Researcher: The target is an LTD domain-containing protein from Strongyloidea, possibly just one domain of it, with this sequence: MERGSLSELALLELEIYRKMIECEEKRWGKREVNRTQELVKIQESYAQIKKHKTYTGDIRIKDCDEHGNFVVIENAGRDDRRLSGFRISRIIDREERSFTFPALFTLGPRETVQVSAIGSSPDRDNYTHHLVYENDTTWGTSAAFVTRLFNPQGEEVAFFEVRPAS

The starting minibinder is: MKNYELELRFRNENEDGDEVDVTIRLSITEDDGDGYTRKLEAEVSSNDPEAVAYFSSLFDELRRRLQ

Backbone model:
């Protein structure tokens, strides 16, 4: 069931690349390319950043700062959600960076929490709550990275992947 | 309920040499609660109004085909 949605999303992605190529030819004056060989190469070089996100239920990873300063978690649902014991995990070059939400921490409907590395200034205008990832001055940086959110039972409930185009 | 999202950012130049940024967000929401259902959402944002119109038209066509 969920595999059907991932496959459908991948097909839509390919259609987006084809339409971007067509747009460049018709609107931006770029020369038509050889369809077979150049489509594969152009697909990968056209997108600058590609983000894949998934989540089950109401709690999602809303954003991951590209410079490693913070991760944002959102309650996208209509009810208060207790996040005590939920764990953010990011693995870069086989090194795990991890943050566990403190006891009694709760997000109300549509509320967000910015979990910032040491030394980062909180954005109190855009995010409801602020917590500190106290293990480092960075969540880590890489050309490609994955951030996951686990509930207290160790089940993955959200996924956030970033890949650069090239 | 499961949610799948894809965001693509494109950066290019038009014929006049002006920078064009296009961000496309696709999402599929699956709900298993009272029978399997799916919703597709697609949106585009760009500093080029013609790119917005082009991809918005595409997304209208895709929604019609995928409903």
């Amino acid at each position: 069931m969920e595999r059907g949605s991932l496959s459908e999303l991948a097909l839509l992605e390919l259609e987006i690349y084809r339409k971007m190529i067509e747009c460049e030819e018709k609107r931006w004056g770029k020369r038509e390319v050889n369809r077979t060989q150049e489509l594969v190469k152009i697909q990968e070089s056209y997108a600058q950043i590609k983000k894949h996100k998934t989540y089950t239920g109401d709690i999602r990873i809303k954003d991951c700062d590209e410079h490693g300063n913070f991760v944002v978690i959102e309650n996208a649902g209509r009810d208060d959600r207790r996040l005590s014991g939920f764990r953010i995990s990011r693995i870069i070059d086989r090194e795990e960076r991890s943050f566990t939400f403190p006891a009694l921490f709760t997000l109300g409907p549509r509320e967000t929490v910015q979990v910032s590395a040491i030394g980062s200034s909180p954005d109190r205008d855009n995010y409801t709550h602020h917590l500190v990832y106290e293990n480092d001055t960075t969540w880590g940086t890489s050309a490609a990275f994955v951030t996951r959110l686990f509930n207290p039972q160790g089940e993955e409930v959200a996924f956030f992947e970033v890949r650069p185009a090239s | 309920m499961k949610n799948y999202e894809l965001e693509l950012r494109f950066r290019n130049e038009n014929e006049d040499g002006d920078e064009v940024d296009v961000t496309i967000r696709l999402s599929i929401t699956e709900d298993d609660g009272d029978g399997y259902t799916r919703k597709l959402e697609a949106e585009v944002s760009s500093n080029d109004p013609e790119a917005v119109a082009y991809f918005s038209s595409l997304f209208d066509e895709l929604r019609r085909r995928l409903q």

Modeller: Every structure and binding outcome here is a computed prediction, with no experiment behind it.

Researcher: What does A51->V, in the binder's helix, do?

Modeller: The modelled interaction gets stronger, and this becomes the current lead. Alanine has no consistent contact with the target, whereas valine just reaches its C23 and R27. The larger nonpolar group may fill a little space beside the target's helix, though the contact is light and packing also shifts elsewhere.

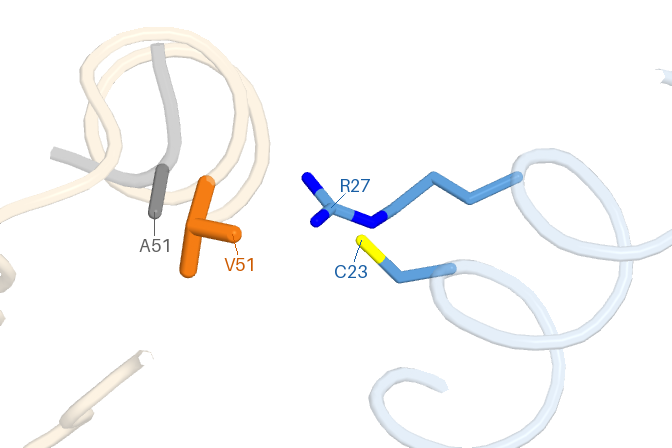
A51->V near target C23 and R27, with the old side chain gray, the new one orange and target residues blue. Throughout, dashed lines are the polar contacts of just the one model drawn; a bond that most other predictions lack is treated as absent in the text.

Researcher: And Y54->I, a turn further along that helix?

Modeller: It is a better predicted binder and takes over as the current lead. Tyrosine lies against target K19 and C23 and hydrogen-bonds to target E22. Isoleucine gives up that bond but keeps the packing, so a compact hydrophobic group appears to be enough here.

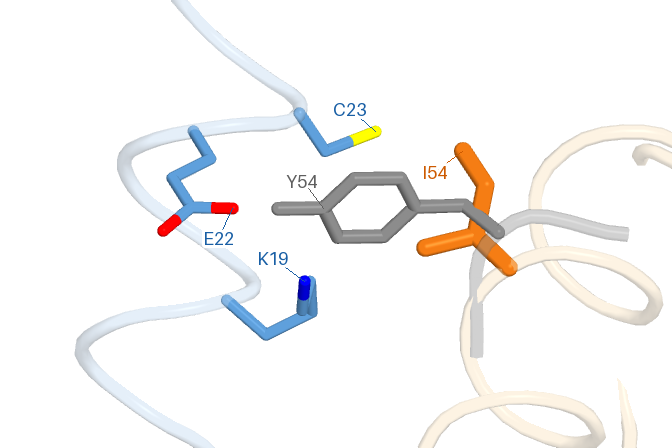
Y54->I with target K19, E22 and C23.

Researcher: The next candidate combines L8->I and N12->H in the binder's first strand.

Modeller: It underperforms badly in silico, and both swaps are dropped. L8 nestles against target E13, I16, Y17 and K50, but isoleucine loses I16 and Y17. H12 trades asparagine's packing on target W28 for a hydrogen bond to target E24. Lost hydrophobic contact is a plausible cause, but neither swap can be blamed individually.

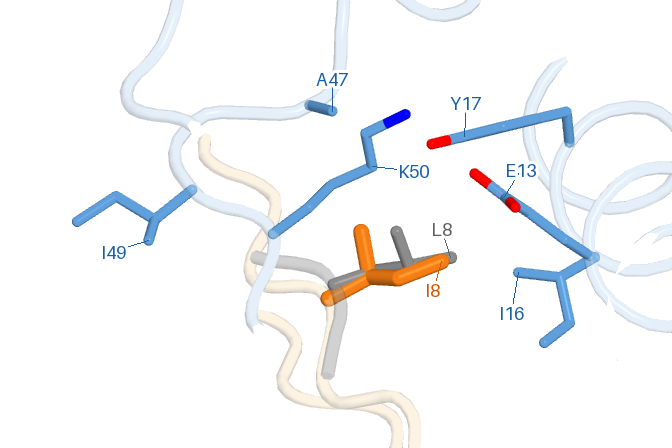
L8->I with target E13, I16, Y17, A47, I49 and K50.

Researcher: What about E30->L, in the second strand?

Modeller: That is predicted to weaken binding sharply, so E30 stays. Glutamate hydrogen-bonds to target S5, which leucine can only graze. Binder Y4 and I28 also lose their contact with S5, suggesting that the polar bond helps seat this end of the target's helix.

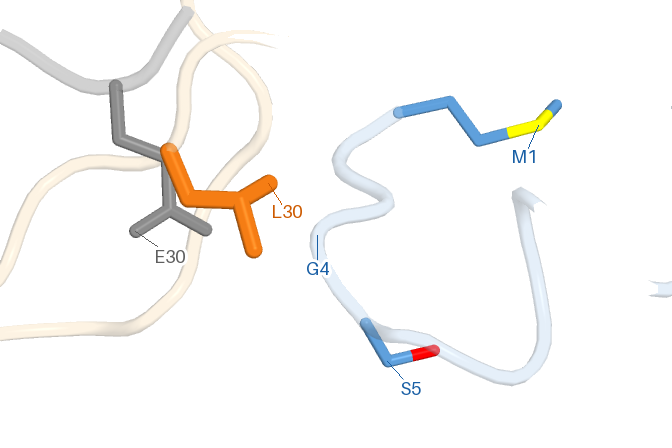
E30->L with target M1, G4 and S5.

Researcher: How does E5->G fare, back in the first strand?

Modeller: It outperforms the current lead in silico and replaces it. Glutamate packs against target K53 and forms a salt bridge with target R60. Glycine retains only the backbone hydrogen bond to K53. Those side-chain contacts seem dispensable, but losing them does not explain the gain.

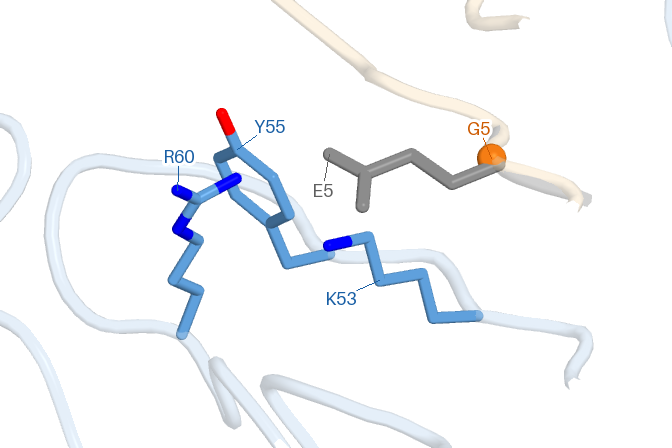
E5->G with target K53, Y55 and R60.

Researcher: And L62->I, late in the binder's helix?

Modeller: Predicted binding is essentially unchanged, and the swap is not kept. Both side chains rest on target L12, so this hydrophobic contact seems to accept either shape.

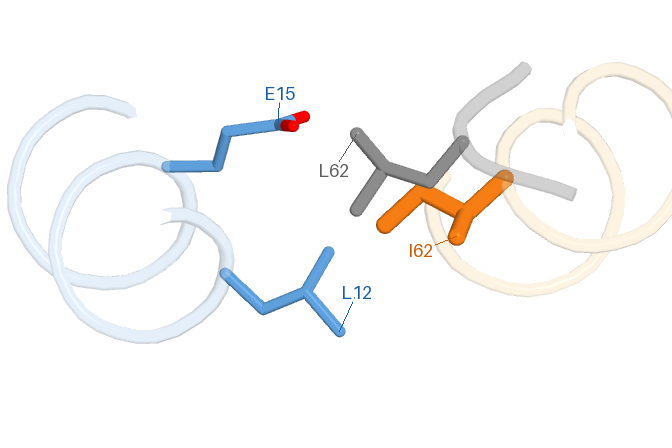
L62->I with target L12 and E15.

Researcher: What happens with F10->D, in the first strand?

Modeller: This is a far poorer predicted binder and is discarded. The phenylalanine ring sits among target I16, Y17, M20, Y46 and A47. With aspartate, the binder cannot be placed reliably, so its new contacts are unknown. A short, charged group would probably leave this largely nonpolar pocket unfilled and be costly to strip of water.

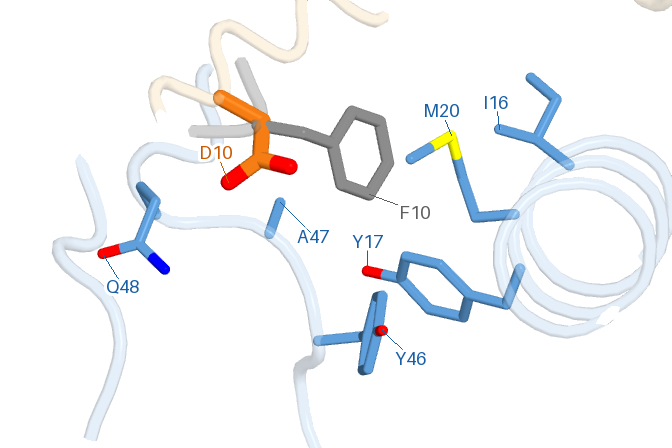
F10->D laid onto the earlier design's pose, with target I16, Y17, M20, Y46, A47 and Q48.

Researcher: Then its neighbour, R9->Q?

Modeller: The modelled interaction holds about steady, and arginine stays. Both residues make backbone hydrogen bonds with target Q48 and I49 and pack against I49. Glutamine loses a salt bridge to target E66, but also removes a positive charge from beside target K51. The two effects may cancel.

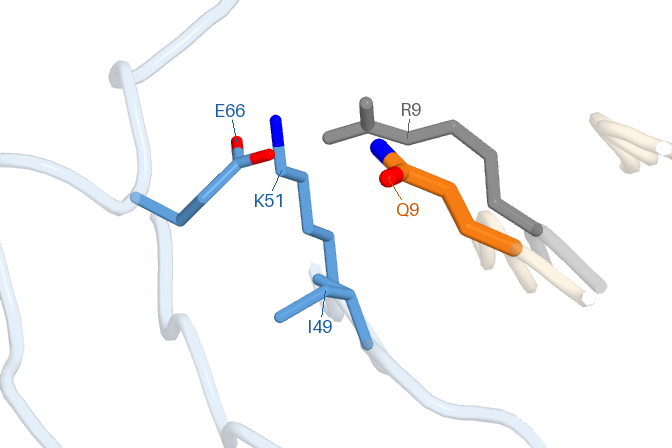
R9->Q with target I49, K51 and E66.

Researcher: What about R9->Y together with L26->Y, in the second strand?

Modeller: The modelled interaction gets much weaker, and neither is kept. Y9 forms its backbone bonds with target K50 and K51 instead of Q48 and I49, suggesting that the strand pairing slips, and the E66 salt bridge disappears. L26 touches target L9, L12 and I16, while Y26 keeps only L12. Either bulky ring could be disturbing the fit.

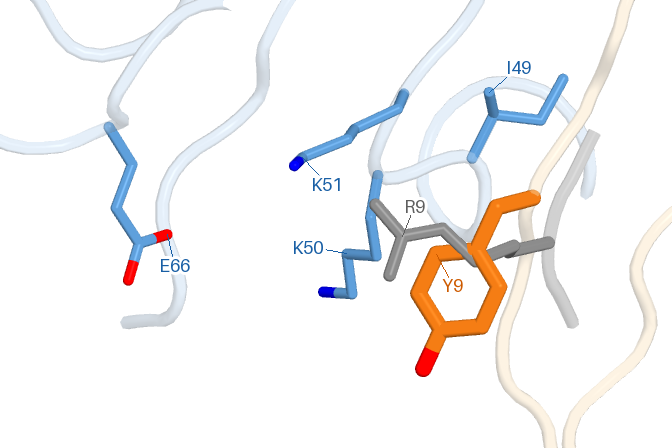
R9->Y with target I49, K50, K51 and E66.

Researcher: How does E30->I compare with the current lead?

Modeller: It is a poorer predicted binder and is set aside. Isoleucine packs against target S5 but cannot replace glutamate's hydrogen bond. The penalty is smaller than with leucine, yet both results suggest that this serine prefers a polar partner.

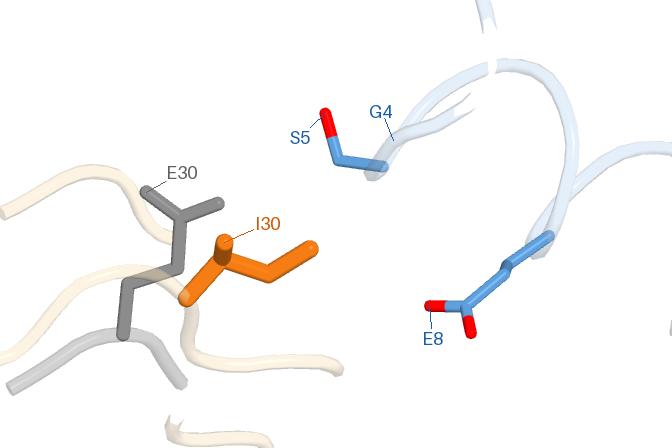
E30->I with target G4, S5 and E8.

Researcher: And L62->I paired with L66->Y, near the end of the binder's helix?

Modeller: The pair is predicted to strengthen binding, and both enter the current lead. I62 rests on target L12, as leucine does. At position 66, leucine only packs against target E8, whereas tyrosine also hydrogen-bonds to it. Since L62->I alone makes no real difference, tyrosine is the likely source of the gain, although there is no candidate with it alone.

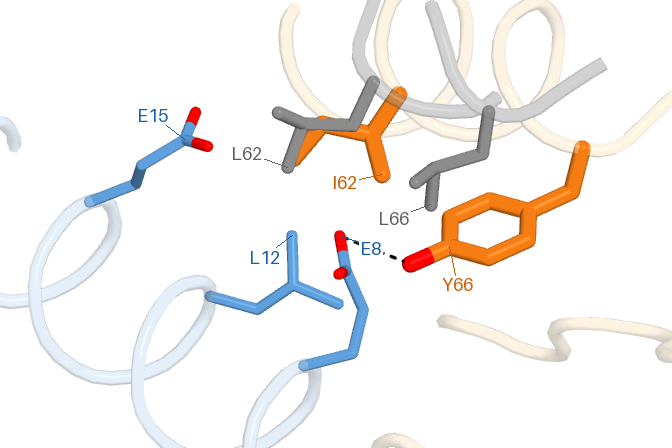
L62->I and L66->Y with target E8, L12 and E15, the old binder laid onto the new pose.

Researcher: What does N12->T do in the first strand?

Modeller: It underperforms in silico, so asparagine remains. Threonine keeps the packing on target W28 and adds a hydrogen bond to target E24. Elsewhere, binder E15 loses touch with target G29, and binder I54 with target R27, which may outweigh the new bond. Histidine also reaches E24 in a poorer predicted binder, so that bond is no guarantee of a gain.

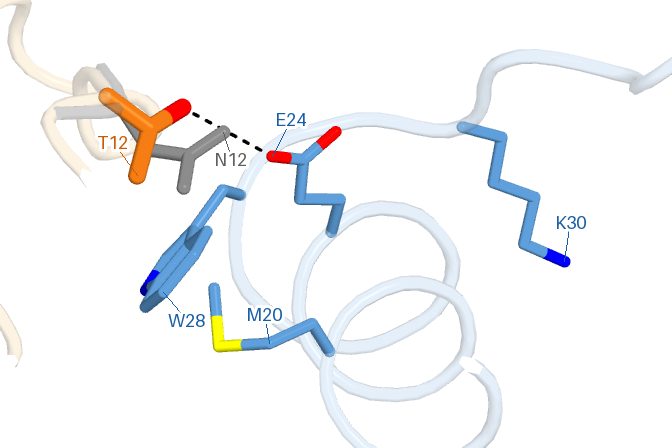
N12->T with target M20, E24, W28 and K30.

Researcher: And R9->I?

Modeller: The modelled interaction gets weaker, and the swap is dropped. Isoleucine preserves the backbone bonds and the packing on target I49, while losing both the E66 salt bridge and the like-charge encounter with K51. Glutamine does the same without penalty, so the contacts do not explain the difference. A flexible polar side chain may simply suit these charged surroundings better.

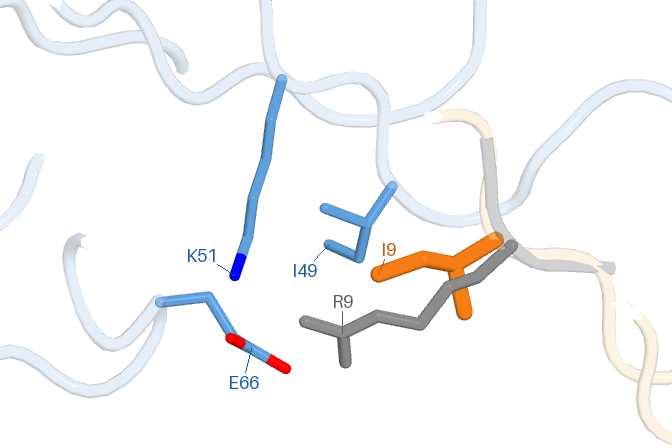
R9->I with target I49, K51 and E66.

Researcher: How about F55->M, in the binder's helix?

Modeller: That swap is predicted to weaken binding and is not carried forward. Phenylalanine spans target I16, K19 and M20, but methionine misses M20. Binder N12 and N14 also come away from target W28. The broad, rigid ring probably covers this patch better than a flexible chain.

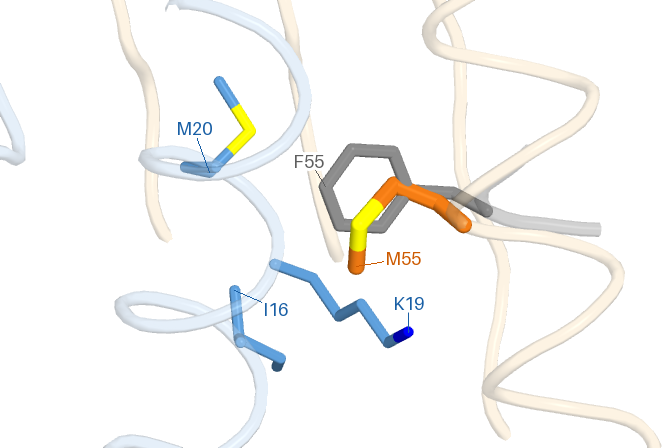
F55->M with target I16, K19 and M20.

Researcher: What is the result of E7->A, in the first strand?

Modeller: The candidate underperforms by a wide margin in silico, so E7 stays. Glutamate makes a backbone hydrogen bond with target K51 and packs against it, despite lying near the like-charged target D63. The alanine version has no trustworthy docked arrangement to inspect. Alanine could still make the backbone bond, so the missing side chain is the likelier problem.

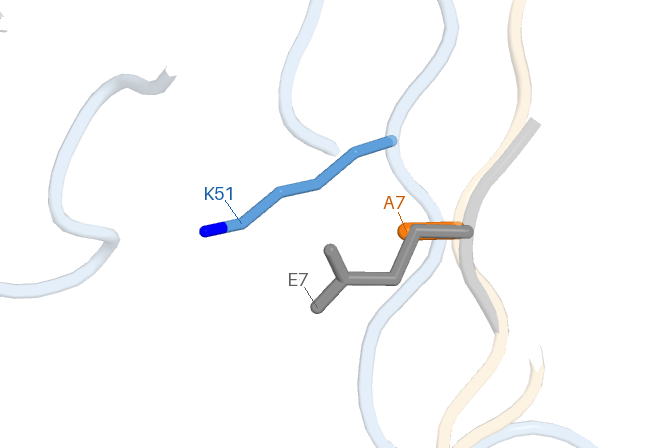
E7->A laid onto the earlier design's pose, with target K51.

Researcher: And E7->D at the same position?

Modeller: Predicted binding is about level, and the current lead stands. Aspartate keeps the backbone bond to target K51. It loses the packing there, but avoids target D63 and forms a salt bridge with target K53. Taken with alanine, this suggests that an acidic group of either length suits these lysines.

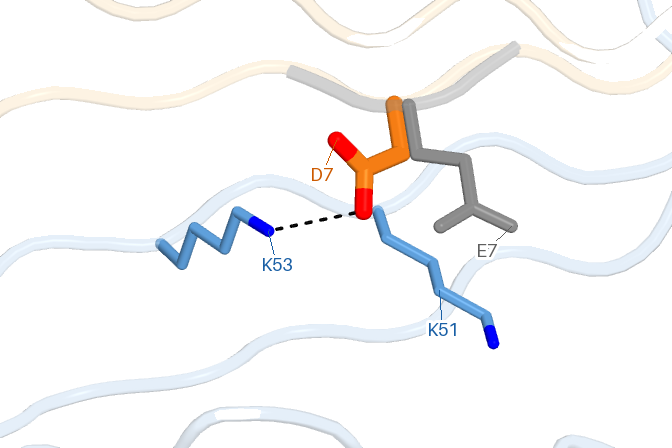
E7->D with target K51 and K53.

Researcher: What about S57->E, in the binder's helix?

Modeller: The modelled interaction is much the same, and serine is retained. Neither residue makes a lasting contact with the target, so the added charge presumably has no partner there.

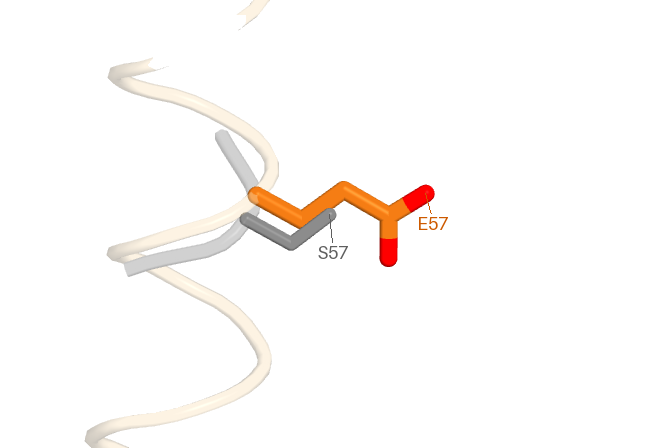
S57->E, with no target residue close enough to be drawn.

Researcher: Which design comes out best overall?

Modeller: The one carrying E5->G, A51->V, Y54->I, L62->I and L66->Y. It is a far better predicted binder than the start, with a confidently modelled interface. Its sequence is: MKNYGLELRFRNENEDGDEVDVTIRLSITEDDGDGYTRKLEAEVSSNDPEVVAIFSSLFDEIRRRYQ

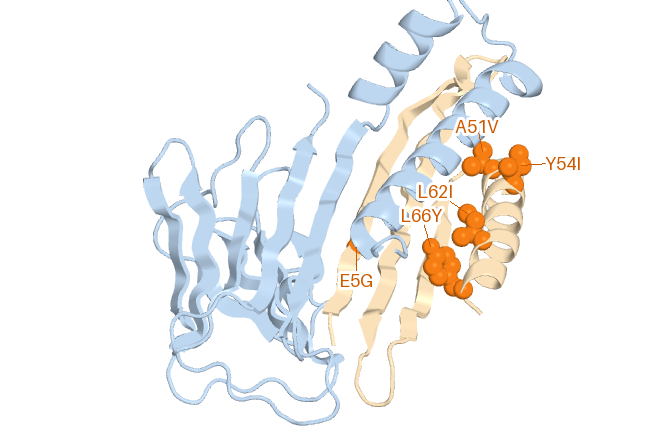
The whole final complex, with the target pale blue, the binder pale orange and side chains that differ from the start as orange spheres.

Researcher: So what does this target want from a binder?

Modeller: The predictions favor a first strand that pairs, backbone to backbone, with the target's stretch from Q48 to G57, alongside hydrophobic cover for the target's helical face at L9, L12, I16, Y17 and M20. Binder F10 and F55 supply aromatic rings for that cover. Leucines at 8 and 26 also contribute, though the evidence for them comes from paired swaps. In the binder's helix, valine at 51 and isoleucine at 54 are favored near target C23 and R27, while 62 takes leucine or isoleucine.

Around this core, the predictions favor an acid at binder position 7 near target K51 and K53, arginine or glutamine at 9, asparagine at 12 against target W28, glutamate at 30 for target S5, and probably tyrosine at 66 for target E8. Glycine does well at 5, for unclear reasons.

They argue against putting an acid in the F10 pocket, trimming E7 to alanine, replacing the F55 ring with methionine, using aliphatic side chains at 9 or 30, and placing tyrosines at 9 and 26 together. Hydrogen bonds and salt bridges need judging in context, since some can go with no predicted cost and a new one may not make up for lost packing.